The target was the bacterial dihydrolipoyllysine-residue succinyltransferase component of the 2-oxoglutarate dehydrogenase complex.

Target sequence: MKKMIKMPKLSANMEMGVLVAWNKQPGETIEKGEVIFEVETDKVVIEIESMVNGTLEEVFFEEGDEVGINEVVAVLECGEQDGENG

Starting minibinder sequence: MSKAEKLKKLLKEFDKIDIESEKDKEIFDALKKLREEAIKVIEAKENGNKIEGVDEEIISNLRKIRKQLPKKLRMLIIEITVKFLEIINELQ

Predicted structure:
């Protein structure tokens, strides 16, 4: 199953964030709690952690790109066989 | 709006992409494959059949091609790809 990772609203005034680092590359395994990417808002860089175990399947933006709130930044593939009793 | 209707609207967005160069032909071919996959999903949904998922080669090929595009067209391809994947994920 796929999980869409969206640019979160990190502050009340935020309209977009800058993707400043990918900490994982497409094809890499991600454990829950690992940092996937880093976002710069007005004054701070915030690390975005995965909420699930999975594999980074797709990324849509490159480092340096401006990304709007709620735009899909990445897709994780979660194991199909984790399945019935999650 | 139903998930099948969302896919049908997405198919109309494919028709707006104009082909004017050899790079456009590669994009057109990749989008054509995505469009055909969307049609298969719509037909499976309407017939009550199981949805098999998406051919990952189609998605990977779109990623490679869109990196070479002007930002405006690249963002359009991203939007179409994301909408397709969201709908497929919900239908599975």
């Amino acid at each position: 199953m796929k999980k869409m990772i969206k640019m979160p609203k990190l502050s009340a005034n935020m309209e977009m964030g800058v993707l400043v680092a990918w900490n994982k590359q497409p094809g890499e395994t991600i454990e829950k709690g690992e940092v996937i990417f880093e976002v710069e808002t007005d004054k701070v860089v915030i690390e975005i952690e995965s909420m699930v175990n999975g594999t980074l399947e797709e990324v849509f933006f490159e480092e340096g790109d401006e990304v709007g709130i709620n735009e899909v930044v990445a897709v994780l593939e979660c194991g199909e066989q984790d399945g019935e009793n999650g | 709006m139903s998930k099948a209707e969302k896919l049908k609207k997405l198919l109309k967005e494919f028709d707006k992409i104009d082909i004017e160069s050899e790079k456009d032909k590669e994009i057109f071919d990749a989008l054509k494959k995505l469009r055909e996959e969307a049609i298969k999903v719509i037909e499976a949904k309407e017939n009550g059949n199981k949805i098999e998922g998406v051919d990952e080669e189609i998605i990977s090929n779109l990623r490679k091609i869109r990196k070479q595009l002007p930002k405006k067209l690249r963002m359009l391809i991203i939007e179409i790809t994301v909408k397709f994947l969201e709908i497929i994920n919900e239908l599975q």

All structures and outcomes described here were computational predictions, and none came from an experiment.

The first candidate carried the binder mutation Arg66→Asn, and the predicted verdict was a loss against its parent, the starting design. Arg66, on helix 3, had formed a salt bridge with target Glu58, hydrogen-bonded to the backbone of target Val59 and lain against target Phe60. The candidate could not be placed reliably, but a short, neutral asparagine probably could not replace those contacts.

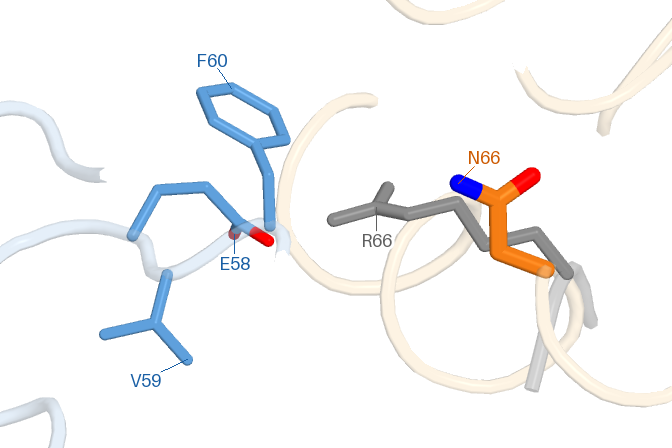
Arg66→Asn overlaid on the parent's pose, with the old side chain in gray, the new one in orange and target Glu58, Val59 and Phe60 in blue. The close-ups each come from a single predicted structure, whose polar contacts are dashed; the text counts only contacts that most of the models share.

Put simply, Val82→Ile was predicted to make the binder stick less tightly. Val82, on helix 4, had rested against target Phe60 and Val72. An extra methyl group may have fitted poorly there, although the candidate's pose was too uncertain to show this.

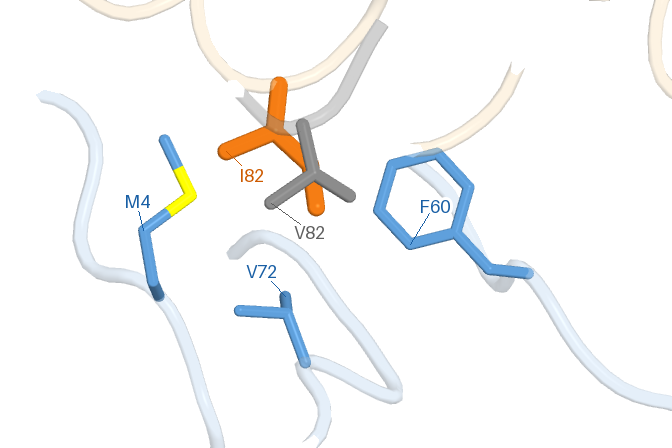
Val82→Ile beside target Met4, Phe60 and Val72.

With Arg63→Asn and Arg66→Glu, the modelled interaction lost strength against the parent. Both helix 3 arginines had paired with target Glu58, and no dependable pose emerged without them. Removing two positive charges and adding a negative one plausibly disfavored this acidic site.

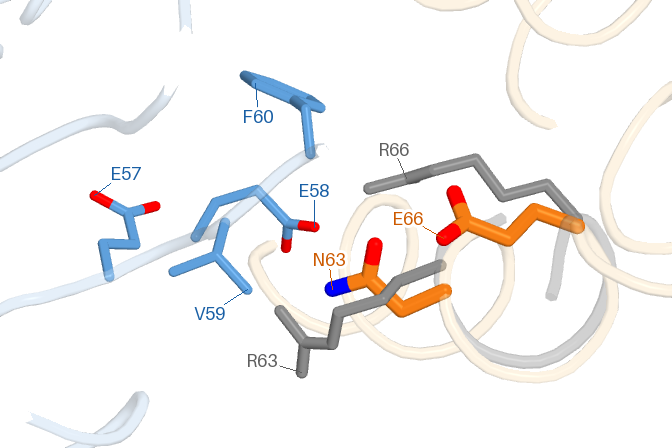
Arg63→Asn and Arg66→Glu overlaid on the parent's pose, near target Glu57, Glu58, Val59 and Phe60.

Of the parent and the candidate carrying Lys23→Glu and Val82→Ile, the better predicted binder was the parent. Lys23, in a binder loop, had made no consistent target contact, and the candidate's placement was uncertain. Val82→Ile had already been unfavorable alone and could have accounted for the loss.

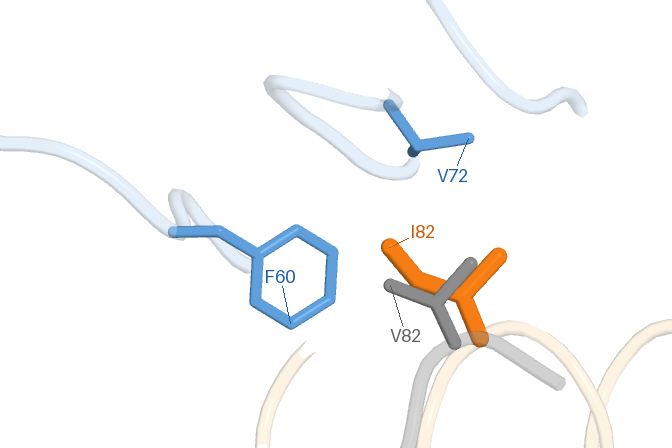
Val82→Ile with target Phe60 and Val72.

The mutation Glu86→Trp loosened the binder's predicted hold. Glu86, on helix 4, had leaned on target Met4. Although tryptophan often sits well beside methionine, no convincing complex resulted, perhaps because the ring did not suit this position.

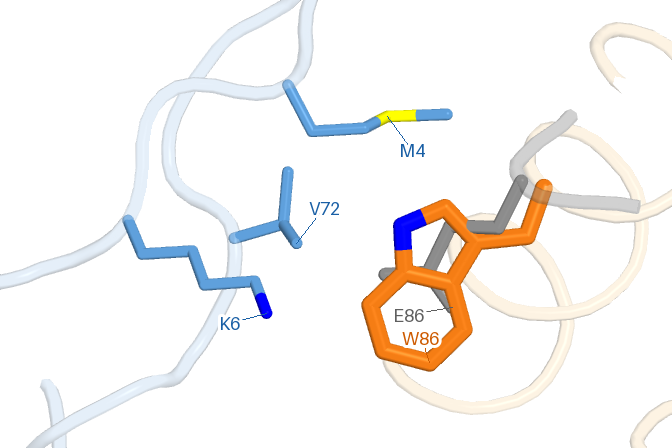
Glu86→Trp near target Met4, Lys6 and Val72.

Arg66→Phe with Lys67→Asn seemed neutral for predicted binding, and the parent was retained. The binder adopted a different pose, in which Phe66 lay against target Phe60 and Phe61 without the arginine's polar bonds. Its helix 3 neighbor Lys67 had only grazed target Glu62, whereas Asn67 met target Phe61 and Asp65. The new packing may have offset the lost bonds.

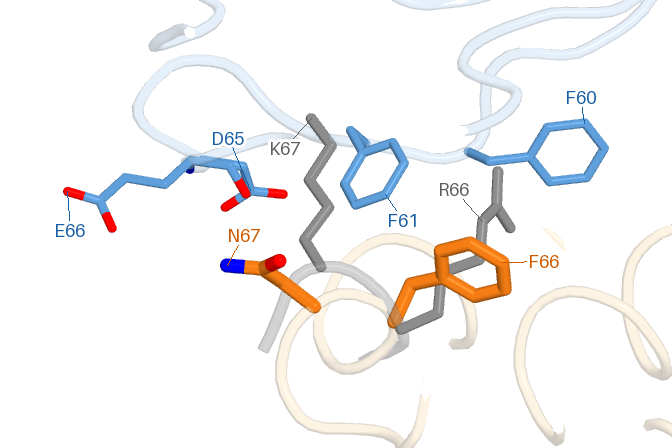
Arg66→Phe and Lys67→Asn near target Phe60, Phe61, Asp65 and Glu66, with the parent overlaid on the new pose.

For Glu79→Lys, the computed verdict was a loss. Glu79, on helix 4, had no stable contact with the target, and the candidate gave no reliable pose, so the contacts did not explain the result.

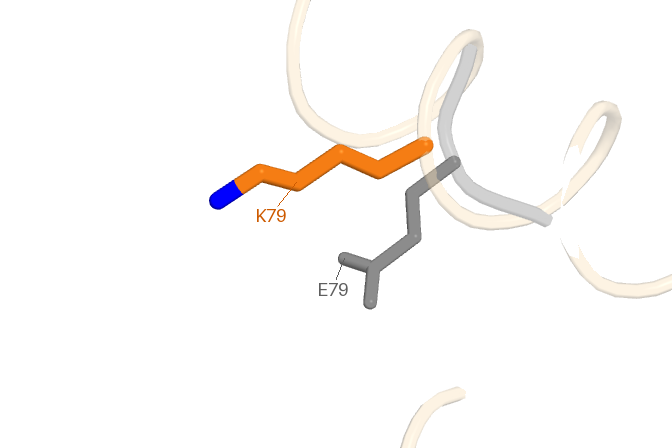
Glu79→Lys, with no target residue close enough to be drawn.

In short, Arg66→Glu with Lys83→Val was expected to make the binder stick less tightly. Lys83, on helix 4, had not consistently touched the target, whereas Arg66 had paired with target Glu58. The new pose was unresolved, but repulsion between the two glutamates was a plausible contributor.

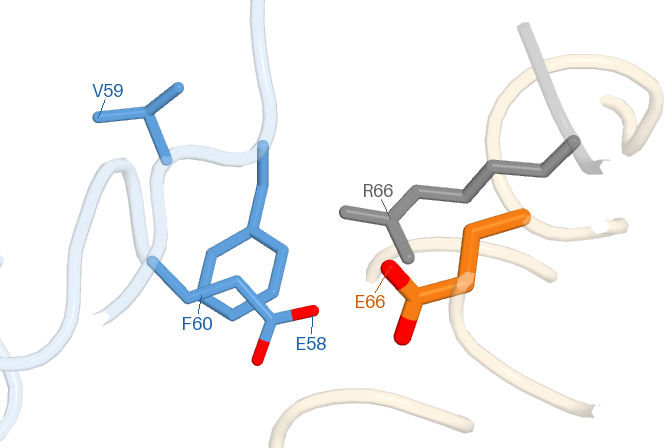
Arg66→Glu beside target Glu58, Val59 and Phe60.

The interaction computed for Glu56→Gln with Arg63→Lys was weaker than the parent's. These helix 3 mutations removed a negative charge near target Glu57 and shortened a salt-bridge partner of target Glu58. Lysine may have been a poor substitute for arginine, but the pose was uncertain and the two effects could not be separated.

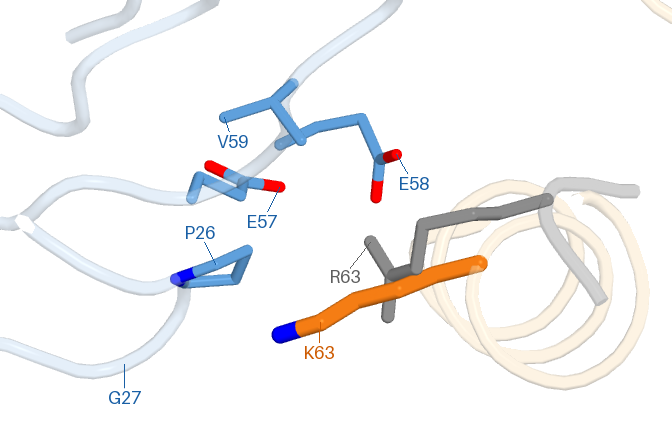
Arg63→Lys near target Pro26, Glu57 and Glu58.

Between the parent and the Glu86→Lys candidate, the prediction favored the parent. The mutation reversed the charge of the side chain adjoining target Met4 and left no trustworthy pose. Since tryptophan had also lost here, the acidic group may have mattered, although it had formed no salt bridge with the target.

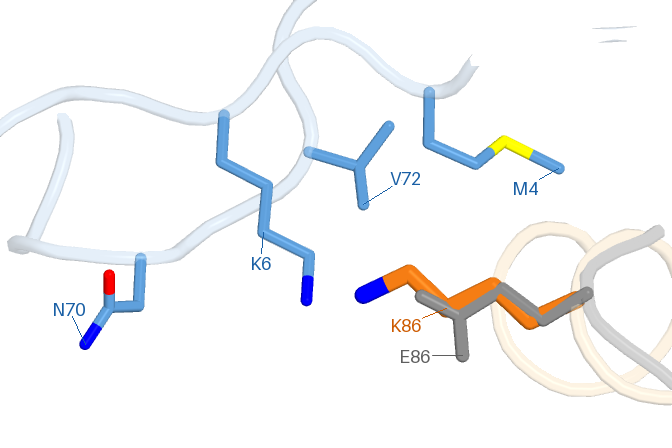
Glu86→Lys overlaid on the parent's pose, near target Met4, Lys6, Asn70 and Val72.

Together, Ile78→Leu and Glu86→Val gave a looser modelled hold. On helix 4, Ile78 had contacted target Phe60 and Glu86 had contacted target Met4. Either the altered branching or the loss of the glutamate could have contributed, and the candidate's own contacts remained undetermined.

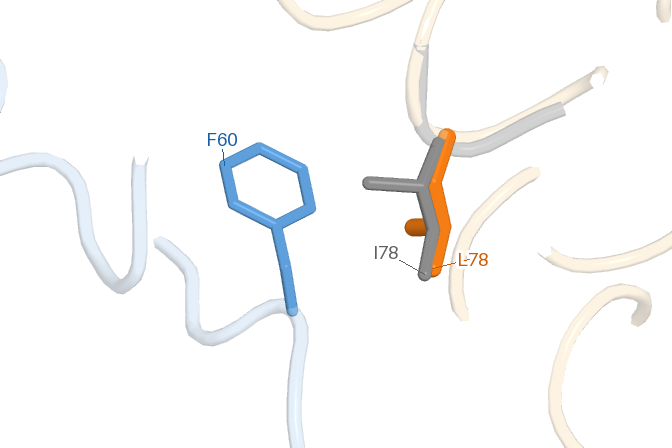
Ile78→Leu overlaid on the parent's pose, beside target Phe60.

Leu85→Met appeared to hurt predicted binding. Leu85, on helix 4, had only brushed target Met4, Phe60 and Val75. A flexible methionine perhaps filled this space no better while costing more to immobilize, though there was no credible pose to support that reading.

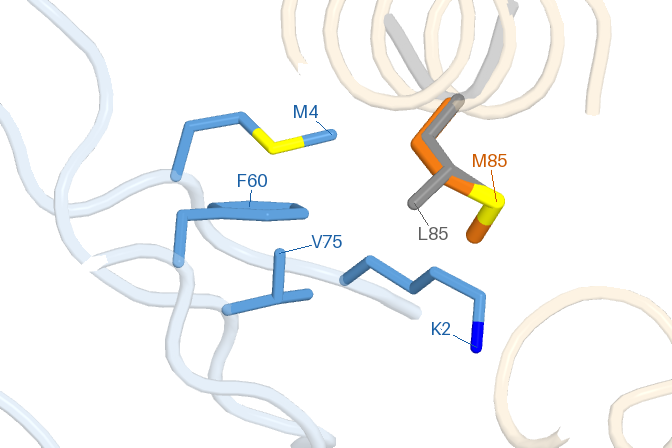
Leu85→Met overlaid on the parent's pose, near target Lys2, Met4, Phe60 and Val75.

The predicted verdict on Asn89→Glu was a loss. Asn89, on helix 4, had lain against target Lys2 and hydrogen-bonded to its backbone. The candidate's position was ill defined, but a carboxylate, unable to donate hydrogen bonds as an amide does, may have forfeited that link.

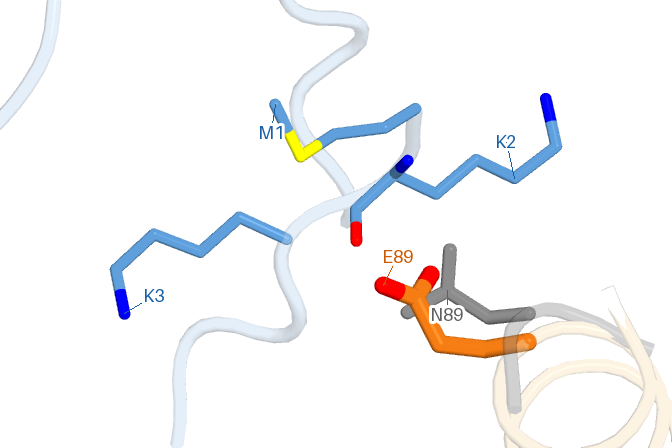
Asn89→Glu overlaid on the parent's pose, near target Met1, Lys2 and Lys3.

Put simply, Ala30→Ser with Arg66→Leu was predicted to leave the binder sticking about as before, and neither mutation was kept. Position 30, on helix 2, made no lasting target contact in either form, while Leu66 retained only the packing against target Phe60. As the pose shifted, binder Lys71 met target Glu71, binder Arg74 formed a salt bridge with that glutamate, and binder Ile78 reached target Val72. Binder Glu56 also left the like charge of target Glu57, but binder Arg63 and Met75 lost their packing against target Glu58 and Phe61, respectively. These changes apparently balanced out.

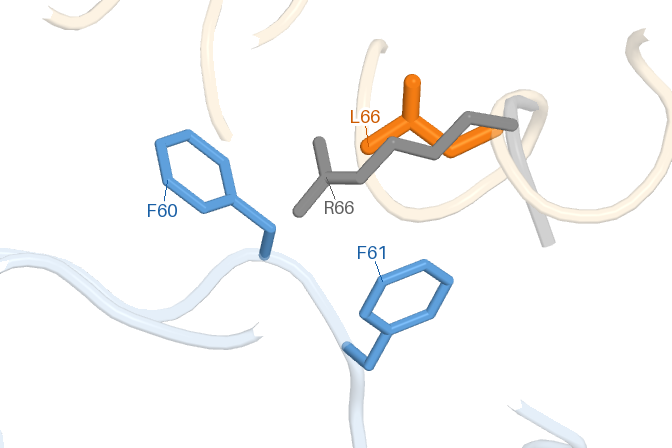
Arg66→Leu near target Phe60 and Phe61, with the parent overlaid on the new pose.

With Leu85→Tyr, the modelled interaction gained greatly in strength, and this candidate became the parent. Where leucine had made only glancing contacts, tyrosine settled against Lys2, Met4, Glu57 and Val75 on the target's strands. Its large, rigid ring and polar tip probably suited this partly greasy, partly charged surface in a way that neither leucine nor methionine could.

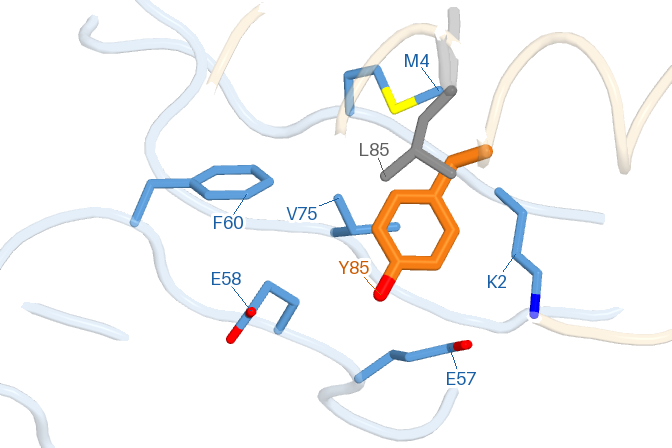
Leu85→Tyr among target Lys2, Met4, Glu57 and Val75.

Of the new parent and the candidate carrying Arg66→Lys and Ile88→Met, the parent was by far the better predicted binder. Lys66 kept the hydrogen bond to the backbone of target Val59 but lost the salt bridge to target Glu58 and the packing against target Phe60. Position 88, on helix 4, had no regular target contact before or after. Elsewhere, binder Arg74 paired with target Asp65, and binder Tyr85 exchanged packing against target Glu57 for a hydrogen bond to target Glu58. Positive charge alone seemed insufficient at position 66, although a contribution from Met88 could not be excluded.

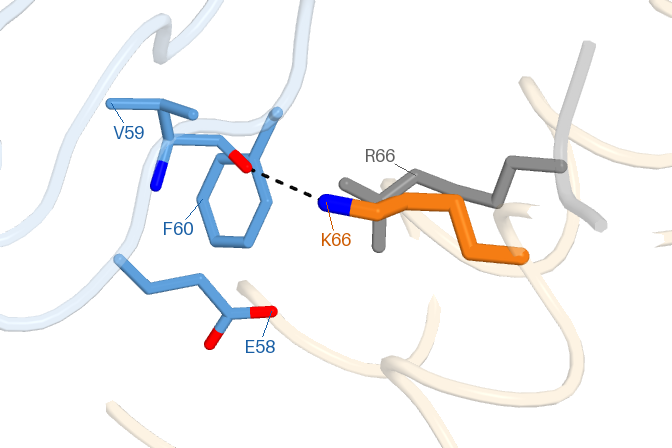
Arg66→Lys beside target Glu58, Val59 and Phe60.

The combination of Ile59→Phe and Ile78→Arg tightened the predicted hold, and both mutations were carried forward. On helix 3, Phe59 only skimmed target Glu58, against which isoleucine had packed. Arg78 preserved the isoleucine's contacts with target Phe60 and Phe61 and added a salt bridge to target Glu71. Binder Glu56 gained a salt bridge to target Lys2, while binder Met75 and Tyr85 lost their packing against target Phe61 and Glu57, respectively. Arginine's ability to lie along aromatic rings while reaching an acid offered a likely explanation, but neither mutation was tested alone.

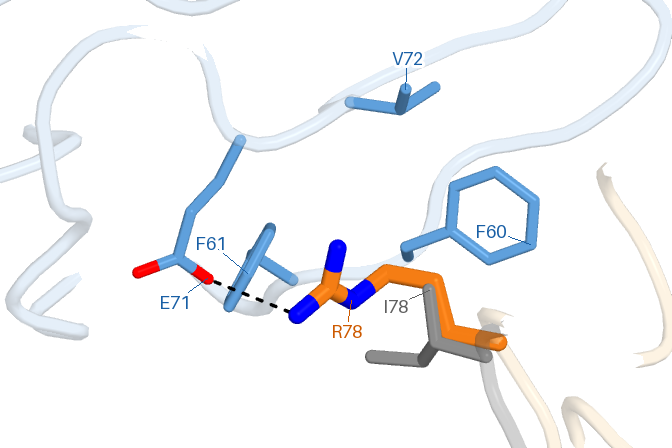
Ile78→Arg with target Phe60, Phe61, Glu71 and Val72.

Val82→Met with Asn89→Met appeared to leave predicted binding about the same, so the parent stood. Met82 kept contact with target Phe60 and reached Phe61 but gave up Met4 and Val72. Met89 spread over target Lys2, Lys3 and Met4 at the expense of the backbone hydrogen bond. Binder Arg78 switched its salt bridge from target Glu71 to Asp65 and hydrogen-bonded to the backbone of target Phe60. Binder Tyr85 gained a hydrogen bond to target Glu57, and binder Glu56 lost its pairing with target Lys2. The gains and losses seemingly cancelled.

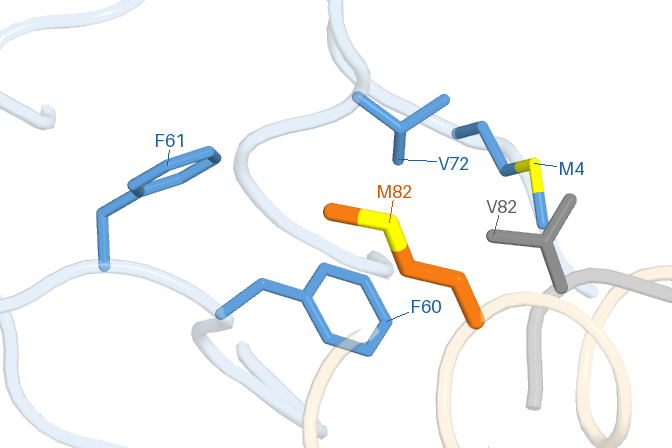
Val82→Met near target Met4, Phe60, Phe61 and Val72.

For Glu56→Lys, the computed verdict was a gain, and the mutation was kept. Glu56, on helix 3, had formed a salt bridge with target Lys2 but had also sat close to the negative charge of target Glu57. Lys56 made only slight contact with that glutamate, so relief of repulsion probably outweighed the lost bridge. Glu56→Gln had also removed the charge, but in an earlier parent and alongside Arg63→Lys, which may have masked any benefit.

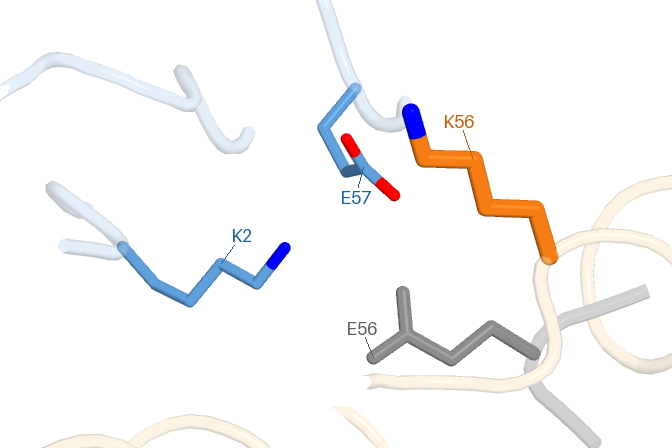
Glu56→Lys near target Lys2 and Glu57.

The best design overall combined Glu56→Lys, Ile59→Phe, Ile78→Arg and Leu85→Tyr. Its interface was modelled with confidence, and it was predicted to bind far better than the starting design.

Final sequence: MSKAEKLKKLLKEFDKIDIESEKDKEIFDALKKLREEAIKVIEAKENGNKIEGVDKEIFSNLRKIRKQLPKKLRMLIREITVKFYEIINELQ

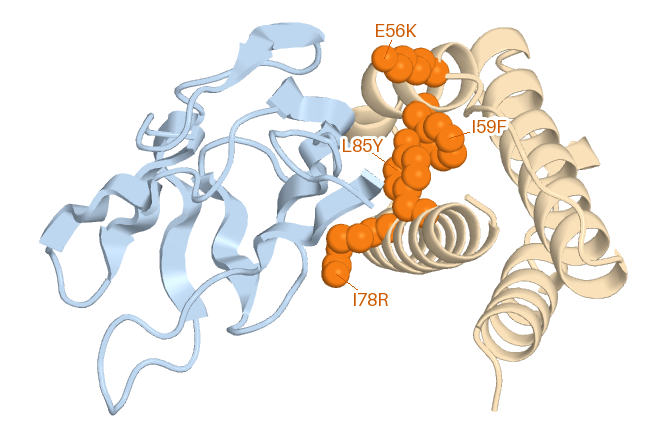
The whole final complex, with the target in pale blue, the binder in pale orange and the side chains that differ from the start as orange spheres.

Taken together, the predictions favored a binder that covered the target's hydrophobic Met4, Phe60, Phe61, Val72 and Val75 while offering positive charge to the surrounding glutamates. On binder helix 4, the clearest preference was for tyrosine at position 85, which in the final design lay against target Lys2, Glu57 and Val75. Compact Thr81 and Val82 sat on target Phe60, with the valine also reaching target Met4 and Val72, and Asn89 bonded to the backbone of target Lys2. Binder Arg78, favored together with Phe59, spanned both target phenylalanines and paired with target Glu71.

On binder helix 3, the predictions favored arginines at positions 63 and 66 and lysine over glutamate at 56. In the final design, Arg63 touched target Pro26 and paired with target Glu58. Arg66 engaged the target's Val59 backbone, Phe60 and Glu62, and binder Lys67 also rested on that glutamate. Candidates with hydrophobic residues at position 66, or methionines at both 82 and 89, only matched their parents.

The predictions argued against asparagine at binder position 66, lysine at 79, isoleucine at 82, methionine at 85, tryptophan or lysine at 86, and glutamate at 89. Glutamate or lysine at 66 and replacement of Arg63 were also disfavored, although these were examined only alongside other mutations.